Shaping a helical minibinder against an SCP2 domain

The target is an SCP2 sterol-binding domain-containing protein from Lichenicola: MSETQEIIEAIKEKSQLLSTLGHRVRIDLKDAGSILIDATEPDVAVTEADEDTEAETIITLSSENMQKLLSGKLNAMWAYTLGQLKIEGSQGVALKLSSLLKD

The starting design is a 92-residue minibinder: SELEEVLEEVMEVADLLAPIFFEDDDDEDAELKRKILAKFREILILRQKAEATDDPRAKRRYLRKIKKLIKEVLALVAEYRRRKRAREARRQ

This is the structural model for those sequences.
Amino acid sequence: MSETQEIIEAIKEKSQLLSTLGHRVRIDLKDAGSILIDATEPDVAVTEADEDTEAETIITLSSENMQKLLSGKLNAMWAYTLGQLKIEGSQGVALKLSSLLKD
Amino acid sequence: SELEEVLEEVMEVADLLAPIFFEDDDDEDAELKRKILAKFREILILRQKAEATDDPRAKRRYLRKIKKLIKEVLALVAEYRRRKRAREARRQ
């Protein structure tokens, strides 16, 4: 299973919480693929994407840092401040997503 | 330990800043927001230096600087909030 697919599966485990996000977010993994989280419908979709997939908010980070966020080992505000996480679009949506992805 | 206590304070500051930078789309006071972020970046750099050094005198100096910067950030956040509240009151 690819690193991108492992991350997709980890995000899917939180799909019930993600239903409150209400937005489309693309995650671009610098060293791997892209992921679309579409929470605009009650059935949240988490699928492989590419860099051309439209989304309101695009979050860019390494797969390693994404895994750290998912496990609670990295704080999104710290990553943003240090340039380890980049956000295009709505910063509020990105924060809400990162909060929902925490345990 | 003193390092652990200071790192916990840094995490509390991060939690305080996140709504200002991620949830608040207010364009007003952008310069004040930039000042806050720059000081928080300085705190994070000093945290890394404090964790990396084996010299206890250097570590204490780094931690002291972090504590001073935390106070400065909190004062700037309080000022940002005062300005925002004043703007909201004038609109009503």
């Amino acid at each position: 299973m690819s690193e991108t697919q492992e991350i997709i599966e980890a995000i899917k485990e939180k799909s019930q919480l993600l239903s409150t996000l209400g937005h489309r977010v693309r995650i671009d993994l610098k060293d791997a693929g892209s992921i679309l989280i579409d929470a605009t419908e009650p059935d949240v979709a988490v699928t492989e994407a590419d860099e051309d997939t439209e989304a309101e908010t695009i979050i860019t980070l390494s797969s390693e840092n994404m895994q750290k966020l998912l496990s609670g080992k990295l704080n999104a505000m710290w990553a943003y401040t240090l340039g380890q996480l980049k956000i295009e679009g709505s910063q509020g949506v990105a924060l809400k997503l990162s909060s929902l992805l925490k345990d | 330990s003193e390092l652990e206590e200071v790192l916990e304070e840094v995490m509390e500051v991060a939690d305080l800043l996140a709504p200002i930078f991620f949830e608040d789309d207010d364009d007003e006071d952008a310069e004040l927001k930039r000042k806050i972020l720059a000081k928080f970046r300085e705190i994070l750099i000093l945290r890394q230096k404090a964790e990396a050094t084996d010299d206890p005198r250097a570590k204490r100096r780094y931690l002291r600087k972090i504590k001073k910067l935390i106070k400065e950030v909190l004062a700037l956040v309080a000022e940002y909030r005062r300005r925002k509240r004043a703007r909201e009151a004038r609109r009503q």

The site is a mostly helical, largely hydrophobic patch on the target. One stretch supplies Asn75, Met77, Trp78, Tyr80, Thr81 and Leu82, and a second runs from Ser90 through Gln91, Gly92 and Leu95 to Lys102. The binder meets it with its first two helices. All structures and binding outcomes here are computed, not measured. Each step alters the best design so far, called the parent, and is compared with it.

The first step, F22A, is predicted to increase affinity. The binder's Phe22, at the end of helix 1, reaches across target Met77, Tyr80, Ile87, Gln91 and Leu95 and makes a backbone hydrogen bond with Gly92. Alanine only grazes Gln91, Gly92 and Leu95, while binder Asp15 picks up a salt bridge to target Lys102. Perhaps removing the ring lets the helix settle differently, so a well-connected side chain need not be a helpful one. This design becomes the parent.

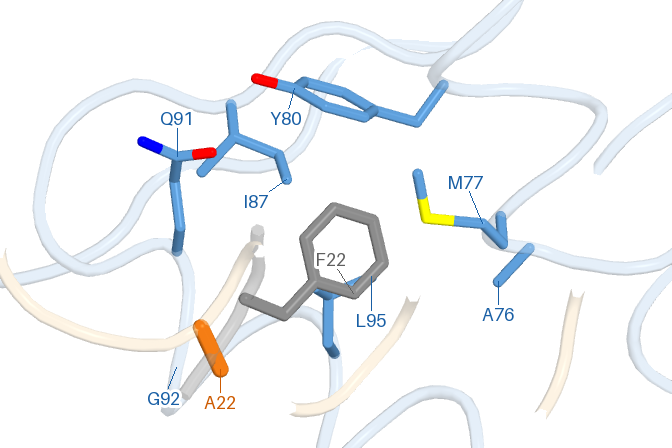
F22A, with the old side chain in gray, the new one in orange and target residues, including Met77, Tyr80, Gln91 and Leu95, in blue. Here and below, any dashes link polar atoms that lie close in one sampled model; only those that persist from model to model count as bonds in the text.

M11I, earlier in helix 1, leaves predicted affinity about the same. The binder's methionine lies against target Asn75 and Trp78. Isoleucine keeps only Trp78, which binder Ala14 now touches too. One hydrophobic side chain seems to serve as well as the other, and the parent stands.

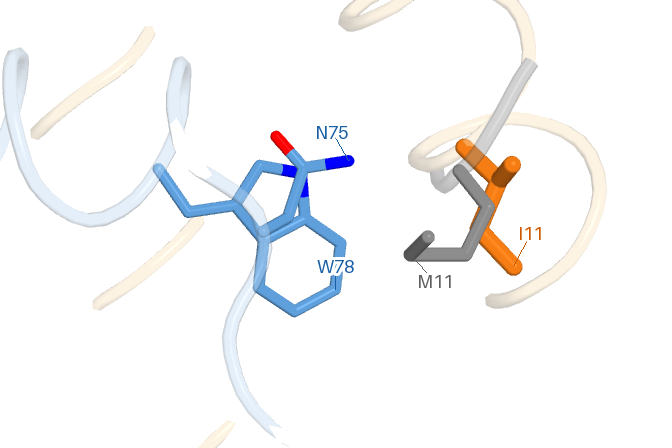
M11I beside target Asn75 and Trp78.

With L44E, the binder is predicted to bind far more weakly. Leu44, on helix 2, nestles among target Trp78, Thr81 and Leu82, whereas the glutamate variant has no reliable docked position. The likely cost is burying a carboxylate on a greasy surface with no positive partner. Leucine stays.

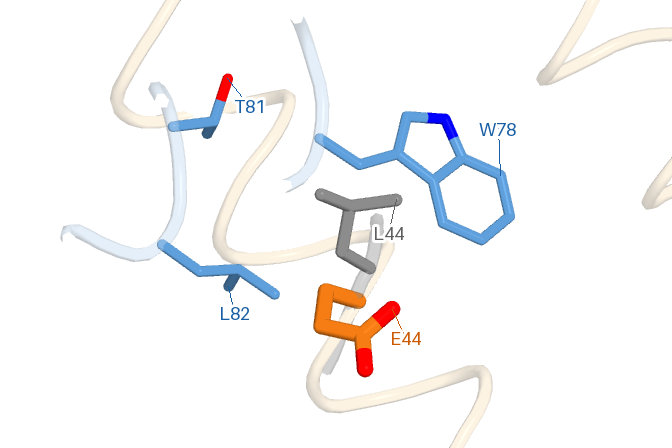
L44E laid onto the parent's pose, with target Trp78, Thr81 and Leu82.

R34A is computed to be essentially neutral. Neither arginine nor alanine at this helix 2 position makes lasting contact with the target, so there is little to gain or lose. The swap is not kept.

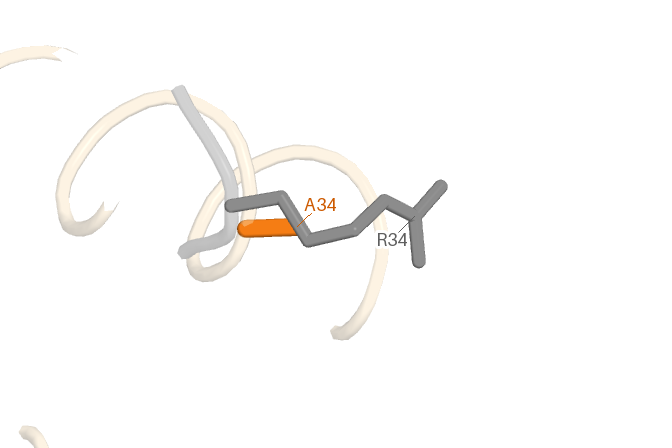
R34A, with no target residue near enough to draw.

The next step pairs A22R with F40L and is predicted to destabilize the complex severely. In the parent, Ala22 skims target Gln91, Gly92 and Leu95, and Phe40, on helix 2, rests on Thr81. The variant cannot be placed with confidence. This step alone cannot apportion blame between the swaps, and both are dropped.

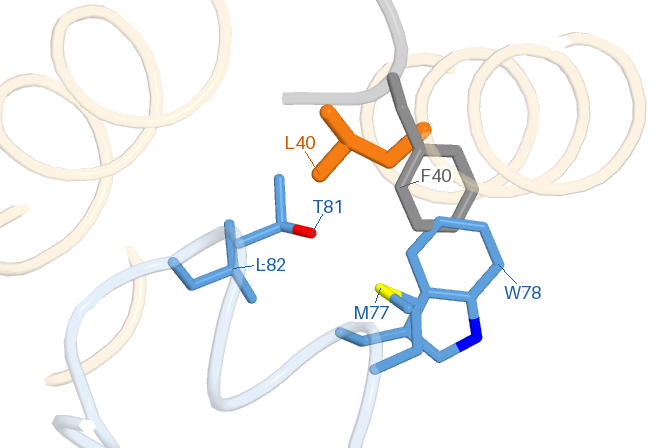
F40L, one swap of the pair, with target Met77, Trp78, Thr81 and Leu82.

M11V makes no real difference to predicted binding. Like isoleucine, valine holds target Trp78 and gives up Asn75. Elsewhere, binder Leu37 reaches target Tyr80 and the salt bridge from Asp15 to Lys102 disappears, which suggests that this ion pair is not essential. Met11 remains.

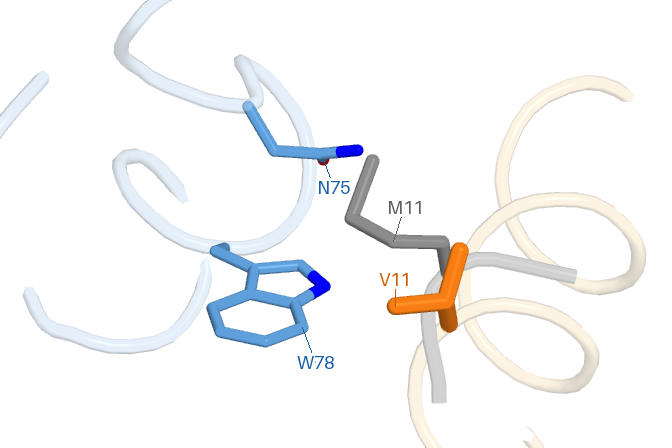
M11V next to target Asn75 and Trp78.

Tried alone, F40L is expected to hurt badly. With the ring that covers target Thr81 replaced, no convincing pose emerges, so this swap is enough for a large loss without A22R. Leucine is hydrophobic too, which points to size or flat aromatic shape as what matters. The parent is unchanged.

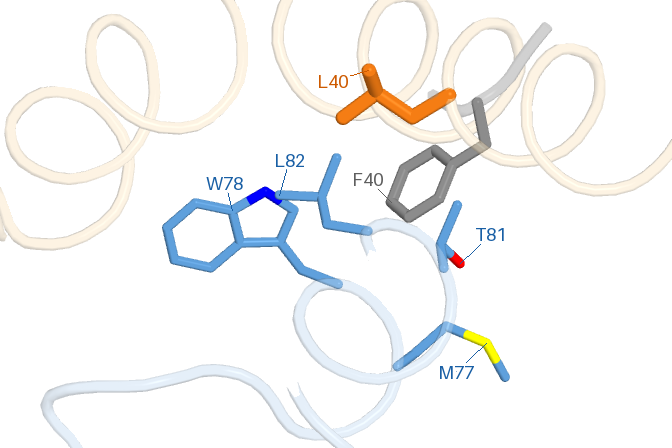
F40L facing target Met77, Trp78, Thr81 and Leu82.

V10I and L37K together give a design predicted to bind more tightly. On helix 1, Ile10 leans on target Trp78 as valine did, with an extra carbon. On helix 2, Leu37 touched Thr81, and lysine now lies along both Tyr80 and Thr81, plausibly packing with its aliphatic stem while its charge stays in solvent. Binder Phe21 also gains a backbone hydrogen bond to target Gln91. Neither swap can claim the credit alone, and both pass into the new parent.

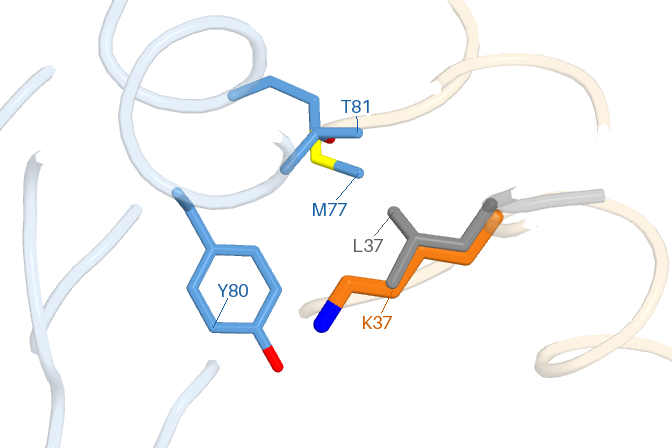
L37K, one swap of the pair, with target Met77, Tyr80 and Thr81.

On this parent, F40L again sharply decreases predicted affinity. The phenylalanine's contact with target Thr81 gives way to an uncertain pose, so the changes at binder positions 10 and 37 do not compensate for losing the ring. Phe40 is retained.

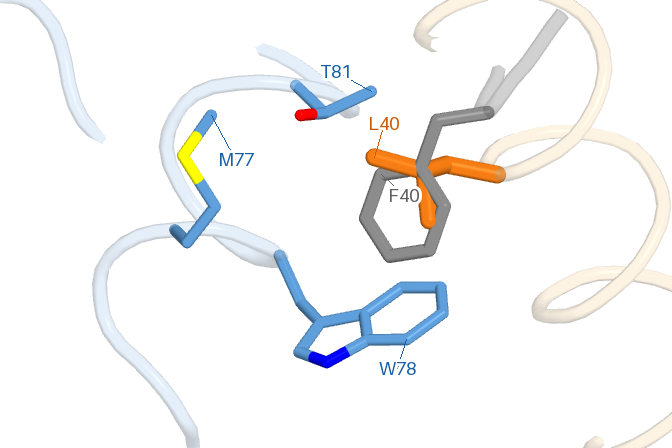
F40L near target Met77, Trp78 and Thr81.

A18L is predicted to stabilize the complex. The binder's Ala18, on helix 1, only just reaches target Met77 and Leu95. Leucine settles against both and extends to Ser99, apparently filling a hydrophobic gap between the two stretches of the site. The swap is carried forward.

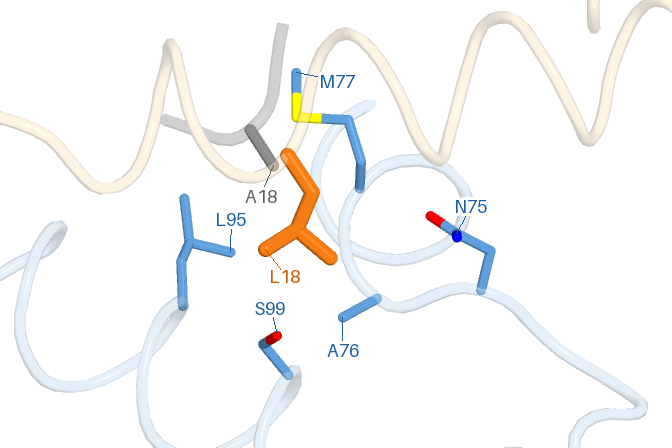
A18L among target Met77, Leu95 and Ser99.

About a turn further along, F21V is computed to be unfavorable. Valine preserves both the contact with target Met77 and the backbone hydrogen bond to Gln91, but binder Lys37 comes away from Tyr80 and Thr81. The larger ring may help hold the two binder helices in position against the target. Phe21 stays.

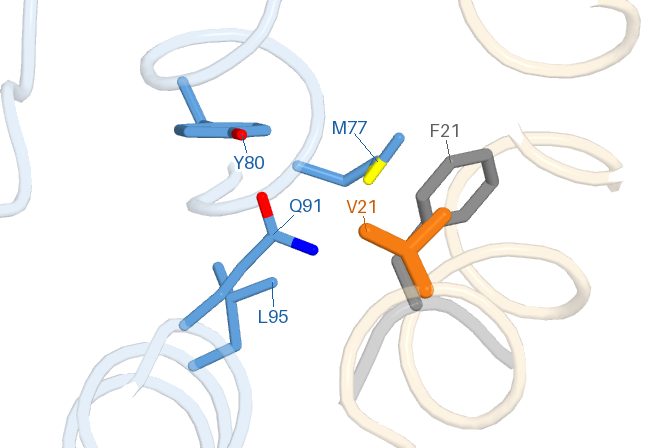
F21V with target Met77, Tyr80, Gln91 and Leu95.

Predicted affinity decreases steeply with L18K. Leucine's fit against target Met77, Leu95 and Ser99 is replaced by a complex with no dependable geometry. Lysine would bring a charge into a hydrophobic gap close to the target's own Lys102, a probable reason for the loss. The swap is discarded.

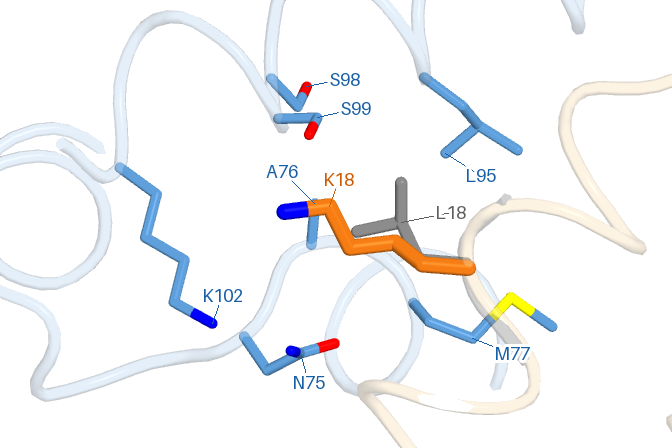
L18K laid onto the parent's pose, with target Met77, Leu95, Ser99 and Lys102.

F40T is predicted to weaken binding greatly. In the current parent, Phe40 spans target Met77 and Thr81, and with threonine the model finds no pose it can trust. A small polar side chain presumably falls short here, as leucine does, of covering the same surface. The parent keeps its ring.

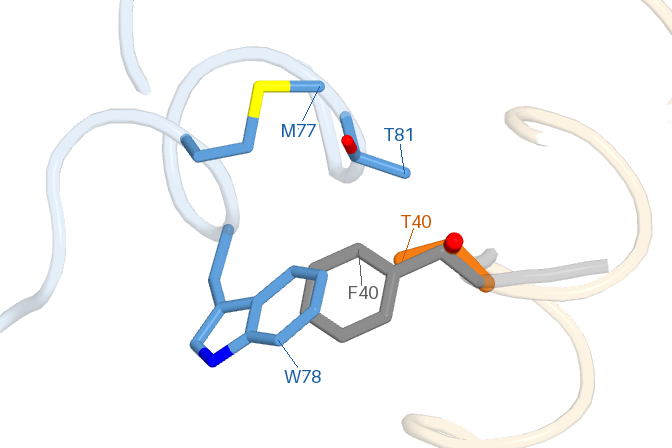
F40T opposite target Met77, Trp78 and Thr81.

P19E is expected to help. Neither residue at this helix 1 position steadily touches the target, and the variant even loses the contact of binder Met11 with Asn75 and the backbone bond from Phe21 to Gln91. The contacts therefore do not explain the gain. One possibility is that glutamate restores the backbone NH that proline lacks, giving a more regular helix. This becomes the parent.

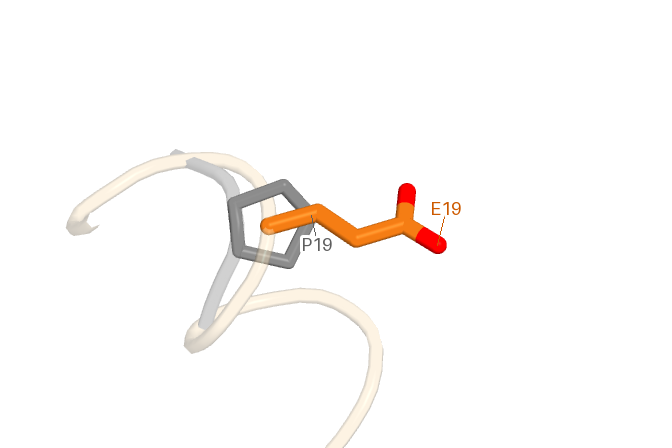
P19E, with no target residue close enough to be shown.

E23N, in the loop after helix 1, leaves predicted binding much as it was. Glutamate brushes target Gly92, and asparagine brushes Lys96 instead. Binder Lys37 gains a hydrogen bond to Gln91 but leaves Tyr80, and Leu18 slips off Met77. These shifts may cancel, and Glu23 is kept.

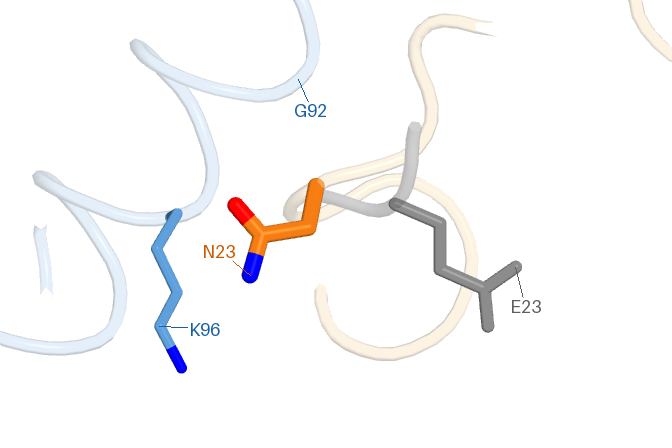
E23N near target Gly92 and Lys96.

L18W is computed to be strongly unfavorable. Tryptophan still touches target Leu95 and Ser99 but loses Met77. Although binder Met11 regains Asn75, Ala14 parts from it, Ala22 leaves Lys96, and Asp25 loses its hydrogen bond to the backbone of Gly92. The indole seems too bulky for the gap and probably displaces the helix. Leu18 stays.

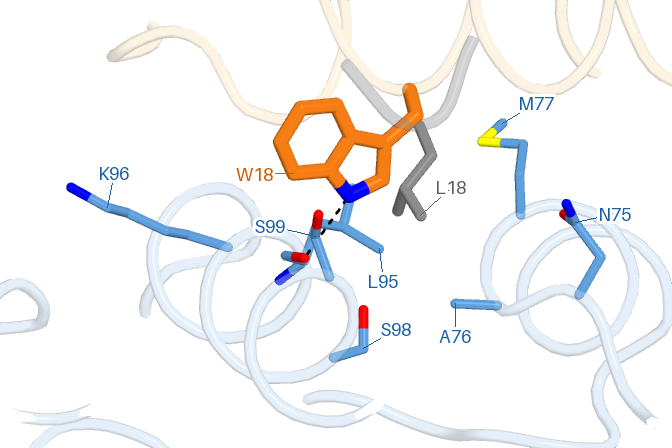
L18W with target Asn75, Met77, Leu95, Lys96 and Ser99.

The best design overall carries V10I, A18L, P19E, F22A and L37K, and is predicted to bind far more tightly than the start, with a confidently modelled interface: SELEEVLEEIMEVADLLLEIFAEDDDDEDAELKRKIKAKFREILILRQKAEATDDPRAKRRYLRKIKKLIKEVLALVAEYRRRKRAREARRQ

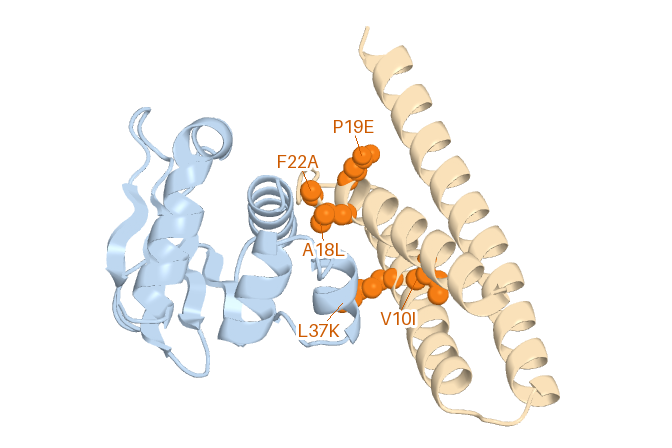
The whole final complex, with the target in pale blue, the binder in pale orange and side chains that differ from the start as orange spheres.

The predictions favor a binder that covers target Met77, Trp78, Thr81 and Leu95 with well-fitted hydrophobic side chains. The most sensitive binder positions are 18, 40 and 44. Position 18 does best with leucine, ahead of small alanine and far ahead of charged lysine or bulky tryptophan. Position 40 favors phenylalanine over leucine or threonine, and position 44 favors leucine over glutamate. Phenylalanine is also preferred to valine at 21, yet alanine is preferred to phenylalanine at 22. Against Trp78, position 11 accepts methionine, isoleucine or valine, while Ile10 and Lys37 are supported only as a pair.

Around this core, the final model has hydrogen bonds from binder Asp15 to target Asn75, Asp25 to Ser90 and the Gly92 backbone, and Arg41 to the Thr81 backbone, though none of these binder residues was varied. Positions 23 and 34 tolerate the swaps tried, and 19 favors glutamate over proline. What the predictions most discourage is putting charge into the hydrophobic core, shrinking the rings at 21 and 40, or overfilling the gap at 18.